A glutamine on a β-strand marks this site on the target, release factor glutamine methyltransferase from Desulfovibrio. A strand of the starting 72-residue minibinder pairs with that glutamine's backbone, while neighbouring side chains rest on the target's helices and loops.

Target sequence: MAHHTALSLTSSPDVTATTPRICQSAVSLQQYLVEAATRLRQAGIDSPRLCAQLLLCHLLKIDRLRCTLETEMELTSAQVKAVNLLVNRKIKGEPLAYLIGHKEFFSRNFSVTPDTLIPRPDTELLVATALELLPASPLTFADVGAGSGCIGITIALERTSWHGVLFDLNPRTIAVAQANAHRLKATSRLTCVQADMRLAPLQACAYDLVVSNPPYIAECERSQIMDEVLHFEPHMALFSSENGIACLKIVVALAAPALKTGGLLLLEHGANQGAKVRRLLDESFVFGGICTRKDLAGLERCTLAWKH

Starting binder sequence: MSKKYKLAFVKIKNPDGSTWPPLPVIFKSEDIPEKTPDNEEIIYSEKNPEEFEKVLEEQKERGLLKGIDNLL

Predicted complex (target, then binder):
């Protein structure tokens, strides 16, 4: 039997999420998921049931299997209030990865914060290419613009004899990479350093591999970016001056002297930038074997080059 | 014997009051920072010689400076 309450709904939506309905009965996990998914669907959020599950699992510290099986688990009013805050943030467009604090990349979870780009599936091509083209024997690498550290940490975990340095301009960003390296047990082989790569702080002729996913989006392309990315992810990780090319040019310039003879440069770039990146590499006069690889959608994504 | 680059460490305070472990920072010798954001504290040999050496030795002992030894 429903209880009647005279409470006014004159406050903000967050206040109404804690209104007197809570006084009448406990909310089951299944009942909550249906209600949360409905709110997310009405807000236009993709995959609203899955999103609700992931937010709830995050709050409760349970996996999705347990969430699926324990449909009658009762949620406390404090738990409902806390998950509703996450749902409200998702309705406002905040990326799921920032709400739950991690993103899967190359089958591992990486902690992410608003100070880091959220790892992209397309970026796995950089890792796969490095592992394909370079021998498993010991080598030294640099990850330039490391963000969360997903590229460099993954490489070190897939190749236990490789040692690397992860660089990022933003100290809060590289701190996330350091935390990821620690949690994933890679700190003995990785050094995370804040540095401005325009200063080219890499030792000459010291690296077998330089890998980078630098900012490459042009300001004029701002309207083509999903609102979720534009409004919530760090703009310094997205945009590059000179019509999207400036950071790519910086990485080519720093990699040329830093690579050993026979060393490999790997760069991620936009689908329409392959020709320009190949030209930058060719015009440096120290790279050969220049080749662009396509992502799973058939779009140019990663350019590789070997130092003479 | 002036080096092209210098090493510093930055301490970052999160909004929740927690701190990250000191992070190595590389900068040009002529670009020694004079001010930092309120949530960051920078430690380098000219400003904080005893603290710098303490953090340096701790980070070396933990292996956290591998790969940048040649810059120092």
């Amino acid at each position: 039997m429903a209880h009647h309450t005279a409470l006014s709904l004159t406050s903000s939506p967050d206040v109404t999420a804690t209104t007197p309905r809570i006084c009448q009965s406990a909310v089951s996990l299944q009942q909550y998921l249906v209600e949360a998914a409905t709110r997310l669907r009405q807000a236009g959020i993709d995959s609203p049931r899955l999103c609700a599950q992931l937010l709830l699992c995050h709050l409760l510290k349970i996996d999705r299997l347990r969430c699926t099986l324990e449909t009658e688990m009762e949620l406390t009013s404090a738990q409902v209030k806390a998950v509703n805050l996450l749902v409200n943030r998702k309705i406002k467009g905040e990326p799921l990865a920032y709400l739950i604090g991690h993103k899967e990349f190359f089958s591992r979870n990486f902690s992410v914060t608003p100070d880091t780009l959220i790892p992209r599936p397309d970026t796995e091509l950089l890792v796969a290419t490095a592992l394909e083209l370079l021998p498993a024997s010991p080598l030294t690498f640099a990850d330039v613009g490391a963000g969360s550290g997903c590229i460099g940490i993954t490489i070190a975990l897939e190749r236990t004899s490789w040692h690397g340095v992860l660089f990022d301009l933003n100290p809060r960003t590289i701190a996330v990479a350091q935390a990821n390296a620690h949690r994933l047990k890679a700190t003995s082989r990785l050094t995370c350093v804040q540095a401005d790569m325009r200063l080219a702080p890499l030792q000459a002729c010291a690296y077998d591999l330089v890998v980078s996913n630098p900012p490459y989006i042009a300001e004029c392309e701002r309207s083509q970016i999903m609102d979720e990315v534009l409004h919530f992810e760090p703009h310094m990780a997205l945009f590059s001056s000179e019509n999207g090319i400036a950071c790519l040019k910086i990485v080519v310039a720093l990699a040329a002297p830093a690579l050993k003879t026979g060393g490999l440069l790997l760069l991620e770039h936009g689908a329409n930038q392959g020709a320009k990146v190949r030209r930058l590499l060719d015009e440096s006069f120290v790279f050969g074997g220049i080749c662009t690889r396509k992502d799973l959608a058939g779009l140019e994504r990663c350019t590789l080059a070997w130092k003479h | 014997m002036s080096k092209k680059y210098k090493l510093a460490f930055v301490k970052i305070k999160n909004p929740d009051g927690s701190t990250w472990p000191p992070l190595p920072v590389i900068f040009k010798s002529e670009d020694i920072p004079e001010k930092t954001p309120d949530n960051e504290e920078i430690i380098y040999s000219e400003k904080n010689p005893e603290e710098f050496e303490k953090v340096l030795e701790e980070q070396k002992e933990r292996g956290l400076l591998k790969g940048i030894d040649n810059l120092l």

Nothing here was measured in a lab: the structures are computed, and so is every effect. Each step mutates the running best, which is initially the starting binder, and mutations carry forward only when they improve on it.

## Step 1: E40Q

Binder E40, on the third strand, only grazes target P171. How does E40Q affect predicted affinity?

Result: Predicted affinity decreases sharply, and the variant has no reliable pose. Glutamine keeps the size but removes the charge, so a lost attraction to nearby target R172 may be responsible.

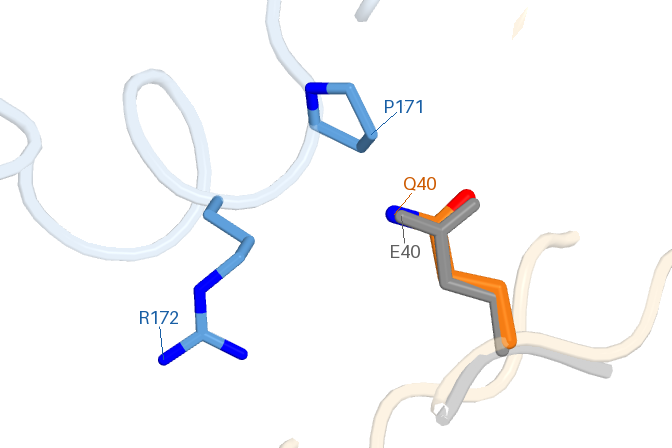
E40Q near target P171 and R172, with the old side chain gray, the new one orange and target residues blue. The close-ups each come from a single predicted structure, whose polar contacts are dashed; only those that persist from model to model count as bonds in the text.

## Step 2: L64N and K66I

In the binder's second helix, L64 rests against target T187, and K66 makes a backbone hydrogen bond to target T191. With L64N and K66I, does predicted binding drop?

Result: Yes, it is predicted to drop, and the binder's placement becomes uncertain. Asparagine and isoleucine both favor helices less than the residues they replace, but neither mutation can be singled out.

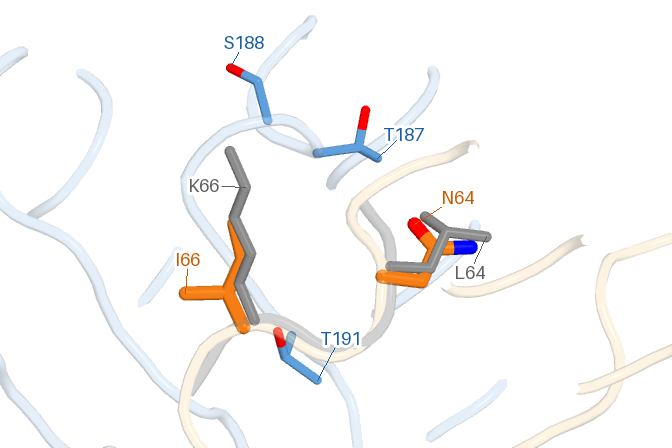
L64N and K66I with target T187, S188 and T191.

## Step 3: L65S

Binder L65, in the same helix, has only slight contact with target T191. Would you expect L65S to help the binder engage?

Result: No, it is expected to hinder engagement severely, and no dependable complex emerges. So slight a contact does not explain the loss; perhaps the leucine supports the binder's own fold.

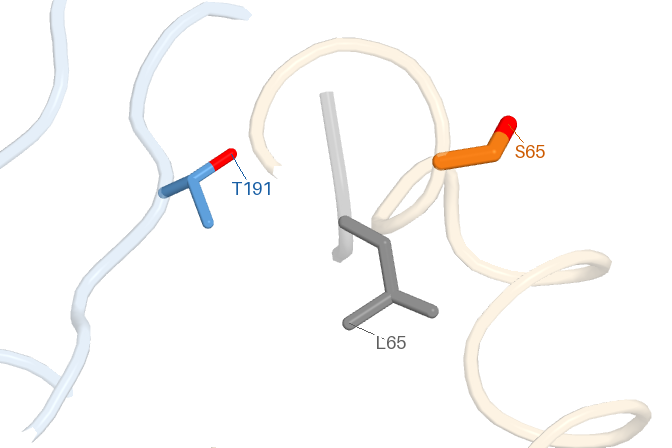
L65S beside target T191.

## Step 4: G67F and N70K

Further along this helix, binder G67 brushes target V165 and T191, while binder N70 brushes target Q203. Do G67F and N70K weaken or strengthen modelled binding?

Result: They strengthen it greatly in the prediction, and both join the running best. F67 lies against target H163, R189 and L190, with a backbone hydrogen bond to T191. K70 rests on target T140 and Y207 and makes backbone hydrogen bonds with Q203 and Y207. The larger side chains probably cover surface that was left open, though their separate shares are unknown.

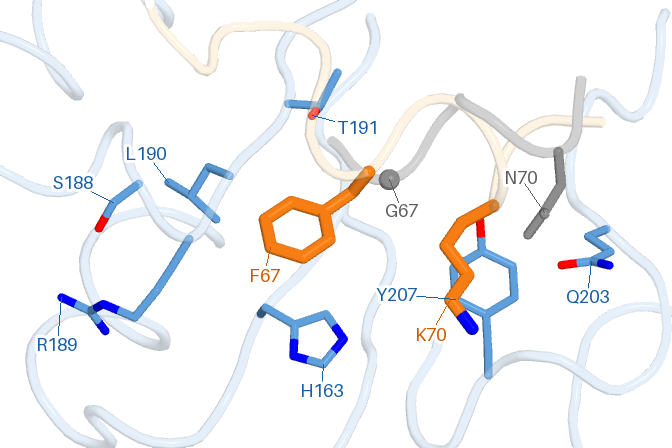
G67F and N70K with target H163, R189, L190, T191, Q203 and Y207.

## Step 5: P21H and K70I

Binder loop residue P21 skims target Q178, and binder K70 meets target T140, Q203 and Y207. Can a variant with P21H and K70I out-bind the running best in the prediction?

Result: No, it is predicted to fall far short, with no trustworthy pose. Short, branched isoleucine may be unable to lie along the target as lysine does, although losing proline could also unsettle the loop.

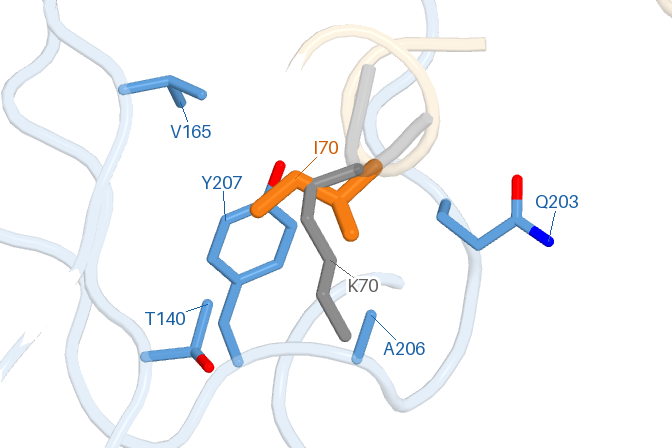
K70I with target T140, Q203 and Y207.

## Step 6: F67N

Binder F67 sits against target H163, R189 and L190. After F67N, does predicted binding go down?

Result: Yes, predicted binding goes down steeply. N67 only skims target H163, G164, V165, R189 and T191, and the backbone hydrogen bond is gone. This single mutation suggests that the patch needs the broad nonpolar face of the ring, which a small amide cannot supply.

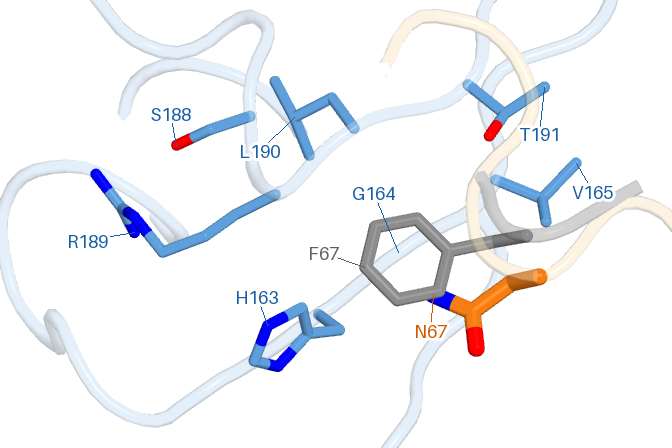
F67N with target H163, R189, L190 and T191.

## Step 7: I68Q and L71R

Binder I68 lightly touches target T191 and V193. Just past the helix, binder L71 nestles against target V165 and V193. What do I68Q and L71R do to computed affinity?

Result: Computed affinity decreases greatly, and the binder cannot be placed with confidence. Two valines are likely poor partners for a charged arginine, but the polar residue at 68 may also contribute.

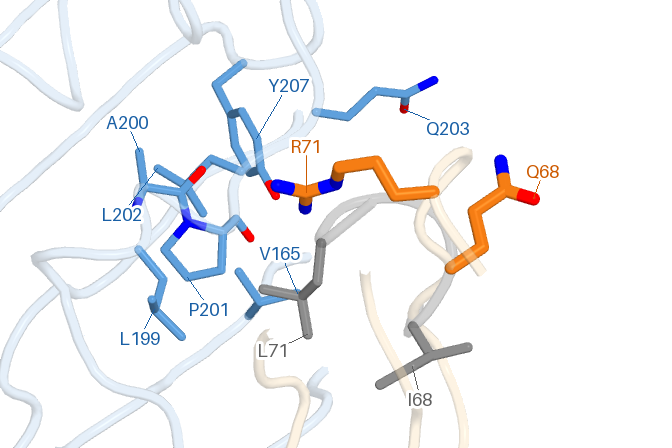
I68Q and L71R with target V165, P201, L202 and Y207.

## Step 8: F27Y and L71P

Binder F27, on the second strand, has no lasting contact with the target, whereas L71 covers the two target valines. With F27Y and L71P, does modelled binding drop?

Result: Yes, modelled binding drops a long way, leaving no reliable pose. Proline lacks leucine's reach and restricts the backbone. A second loss involving L71 suggests that its packing matters, though the added hydroxyl at 27 could disturb the binder's fold.

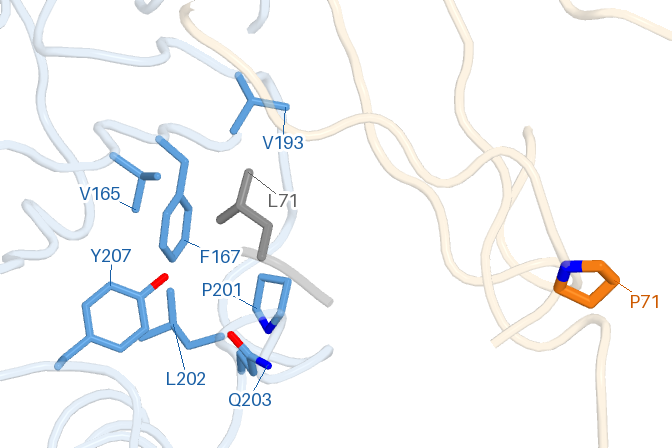
L71P with target V165, F167 and V193.

## Step 9: V25F and K28Y

On the pairing strand, binder V25 leans on the target's central glutamine, Q194, and binder K28 on target L199. Would you expect V25F and K28Y to help engagement?

Result: No, they are expected to hinder it greatly. Y28 still meets L199, but F25 leaves Q194 and merely grazes target P171. Elsewhere, binder W20 loses its packing against target A175, as does binder F67 against target R189 and L190. The added bulk, plausibly at 25, seems to shift the whole binder.

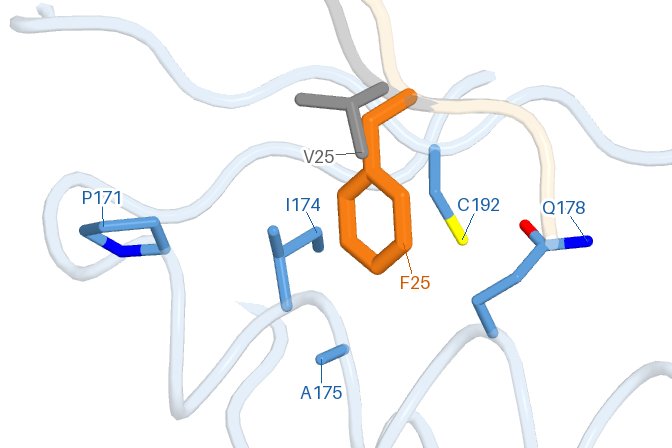
V25F with target P171, I174, A175 and Q178.

## Step 10: K13E and I68A

Binder loop residue K13 makes a backbone hydrogen bond to target R172, and binder I68 brushes target T191 and V193. Do K13E and I68A weaken or strengthen predicted binding?

Result: Predicted binding weakens drastically, and no convincing complex forms. The contacts offer no clear explanation. The charge reversal might rearrange the loop, or alanine might leave the helix poorly supported.

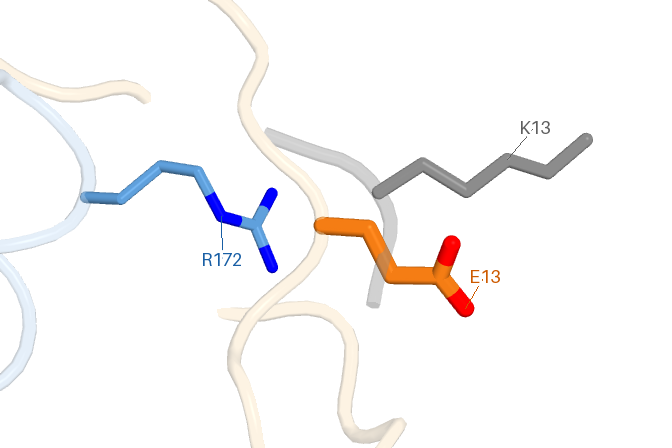
K13E beside target R172.

## Step 11: V25S

Binder V25 rests against target Q194. Can the V25S variant out-bind the running best in the prediction?

Result: Yes, it is predicted to, and V25S is carried forward. S25 keeps the packing against Q194 and adds a hydrogen bond to it. A small hydroxyl side chain probably suits this polar neighbour better than valine does, without crowding the paired strands.

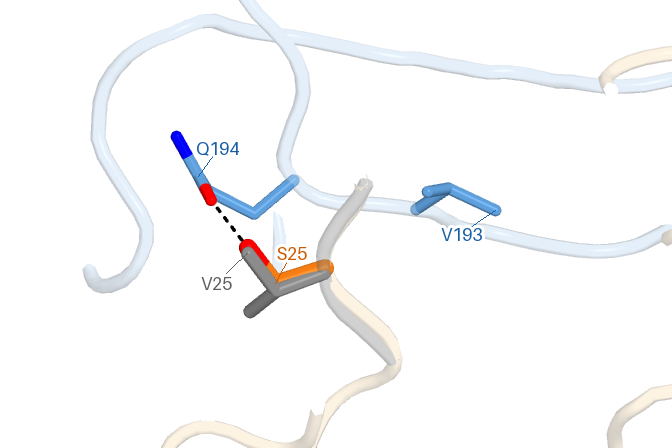
V25S with target V193 and Q194.

## Step 12: L23Y

Binder L23, on the pairing strand, lies against a target helix at P171, I174, A175 and Q178. After L23Y, does computed binding go down?

Result: Yes, computed binding goes down heavily, and the pose becomes uncertain. Tyrosine's long, rigid ring is probably too large for the space beside this helix.

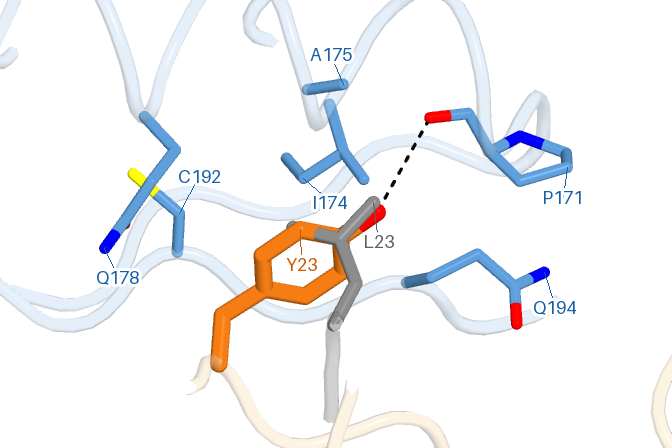
L23Y with target P171, I174, A175 and Q178.

## Step 13: K13Q

Binder K13 has its backbone hydrogen bond to target R172. What effect does K13Q have on predicted affinity?

Result: Predicted affinity shows no discernible change, so the running best keeps K13. Q13 only grazes R172, suggesting that neither the hydrogen bond nor the positive charge is essential. The loss in step 10 may therefore stem from I68A or from the negative charge at 13.

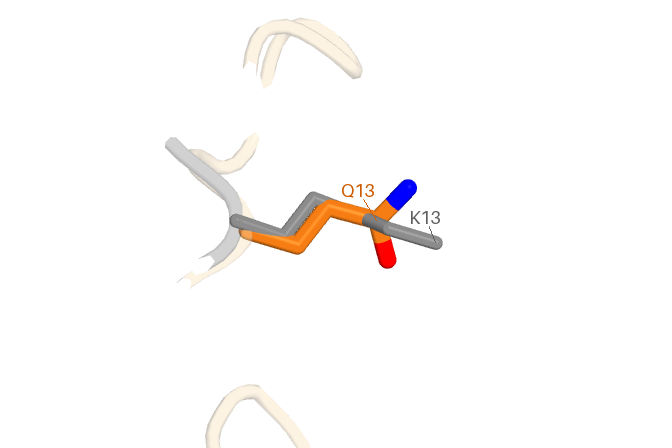
K13Q, with no target residue close enough to be drawn.

## Step 14: P21N and L23I

Binder P21 now has no persistent target contact, while L23 meets target P171, I174, A175 and Q178. With P21N and L23I, does modelled binding drop?

Result: No, modelled binding climbs, and both mutations are kept. N21 brushes Q178, and I23 packs against A175 alone, so the contacts do not explain the gain. Isoleucine's preference for strands or a more relaxed loop might help, but the two are not tested separately.

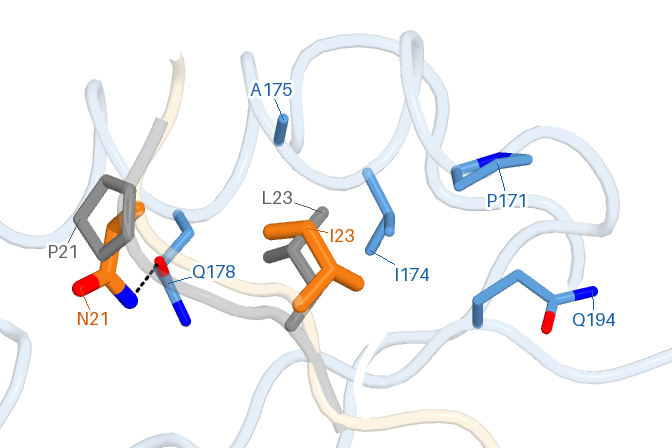
P21N and L23I with target P171, I174, A175 and Q178.

## Step 15: V10Y

Binder V10, on the first strand, rests on target P171. Would you expect V10Y to help the binder engage?

Result: No, predicted engagement seems unaffected, and V10 stays. Y10 keeps P171 and reaches target Q194, while binder I23 gains contact with target Q178. There appears to be room for a ring here, but added contact need not bring a benefit.

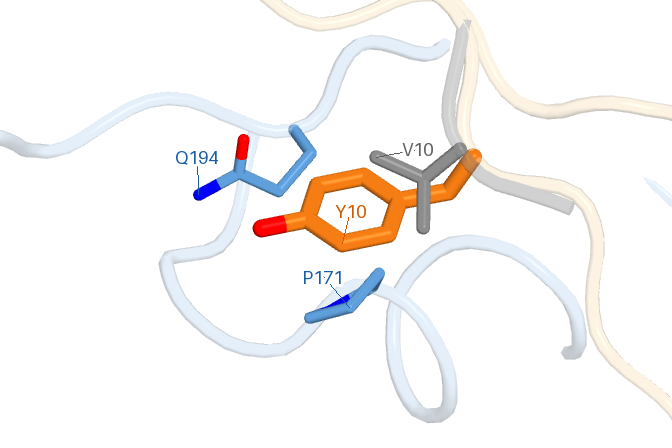
V10Y with target P171 and Q194.

## What the target wants

The best design overall carries P21N, L23I, V25S, G67F and N70K. It is predicted to bind far better than the start, with a confidently modelled interface.

Final binder sequence: MSKKYKLAFVKIKNPDGSTWNPIPSIFKSEDIPEKTPDNEEIIYSEKNPEEFEKVLEEQKERGLLKFIDKLL

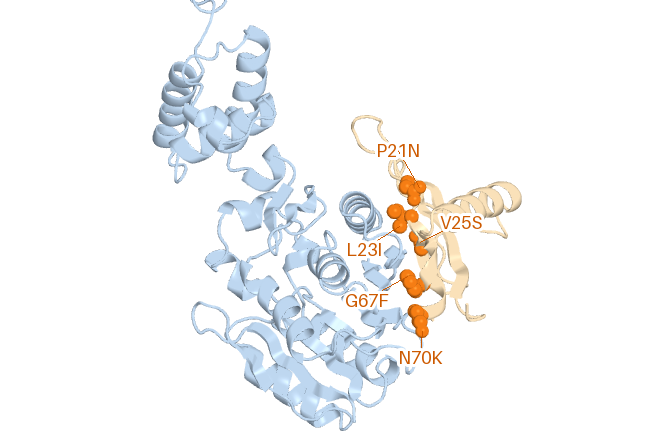
The final complex, with the target pale blue, the binder pale orange and side chains that differ from the start as orange spheres.

At the centre, the predictions favor a binder strand that pairs with target Q194 through the backbones of P24 and I26, with a small hydrogen-bonding side chain at 25. Against the target helix spanning P171 to A179, they favor nonpolar packing from binder V10, I12 and W20, plus leucine or isoleucine at 23. Binder position 40 is best kept acidic, and in the final model it forms a salt bridge with target R172. Binder Y5 and K28 cover target L199.

In and just beyond the binder's second helix, the predictions favor an aromatic ring at 67 against target H163, R189 and L190, and leucine retained at 65. Paired mutations also point, less firmly, to a long lysine at 70 along target T140 and Y207, leucine at 71 on target V165 and V193, and hydrophobic residues at 64 and 68.

The predictions argue against tyrosine at 23, rings at 25 and 28 together, a small polar residue at 65 or 67, and neutralizing E40. Even a residue that hardly touches the target can be costly to replace.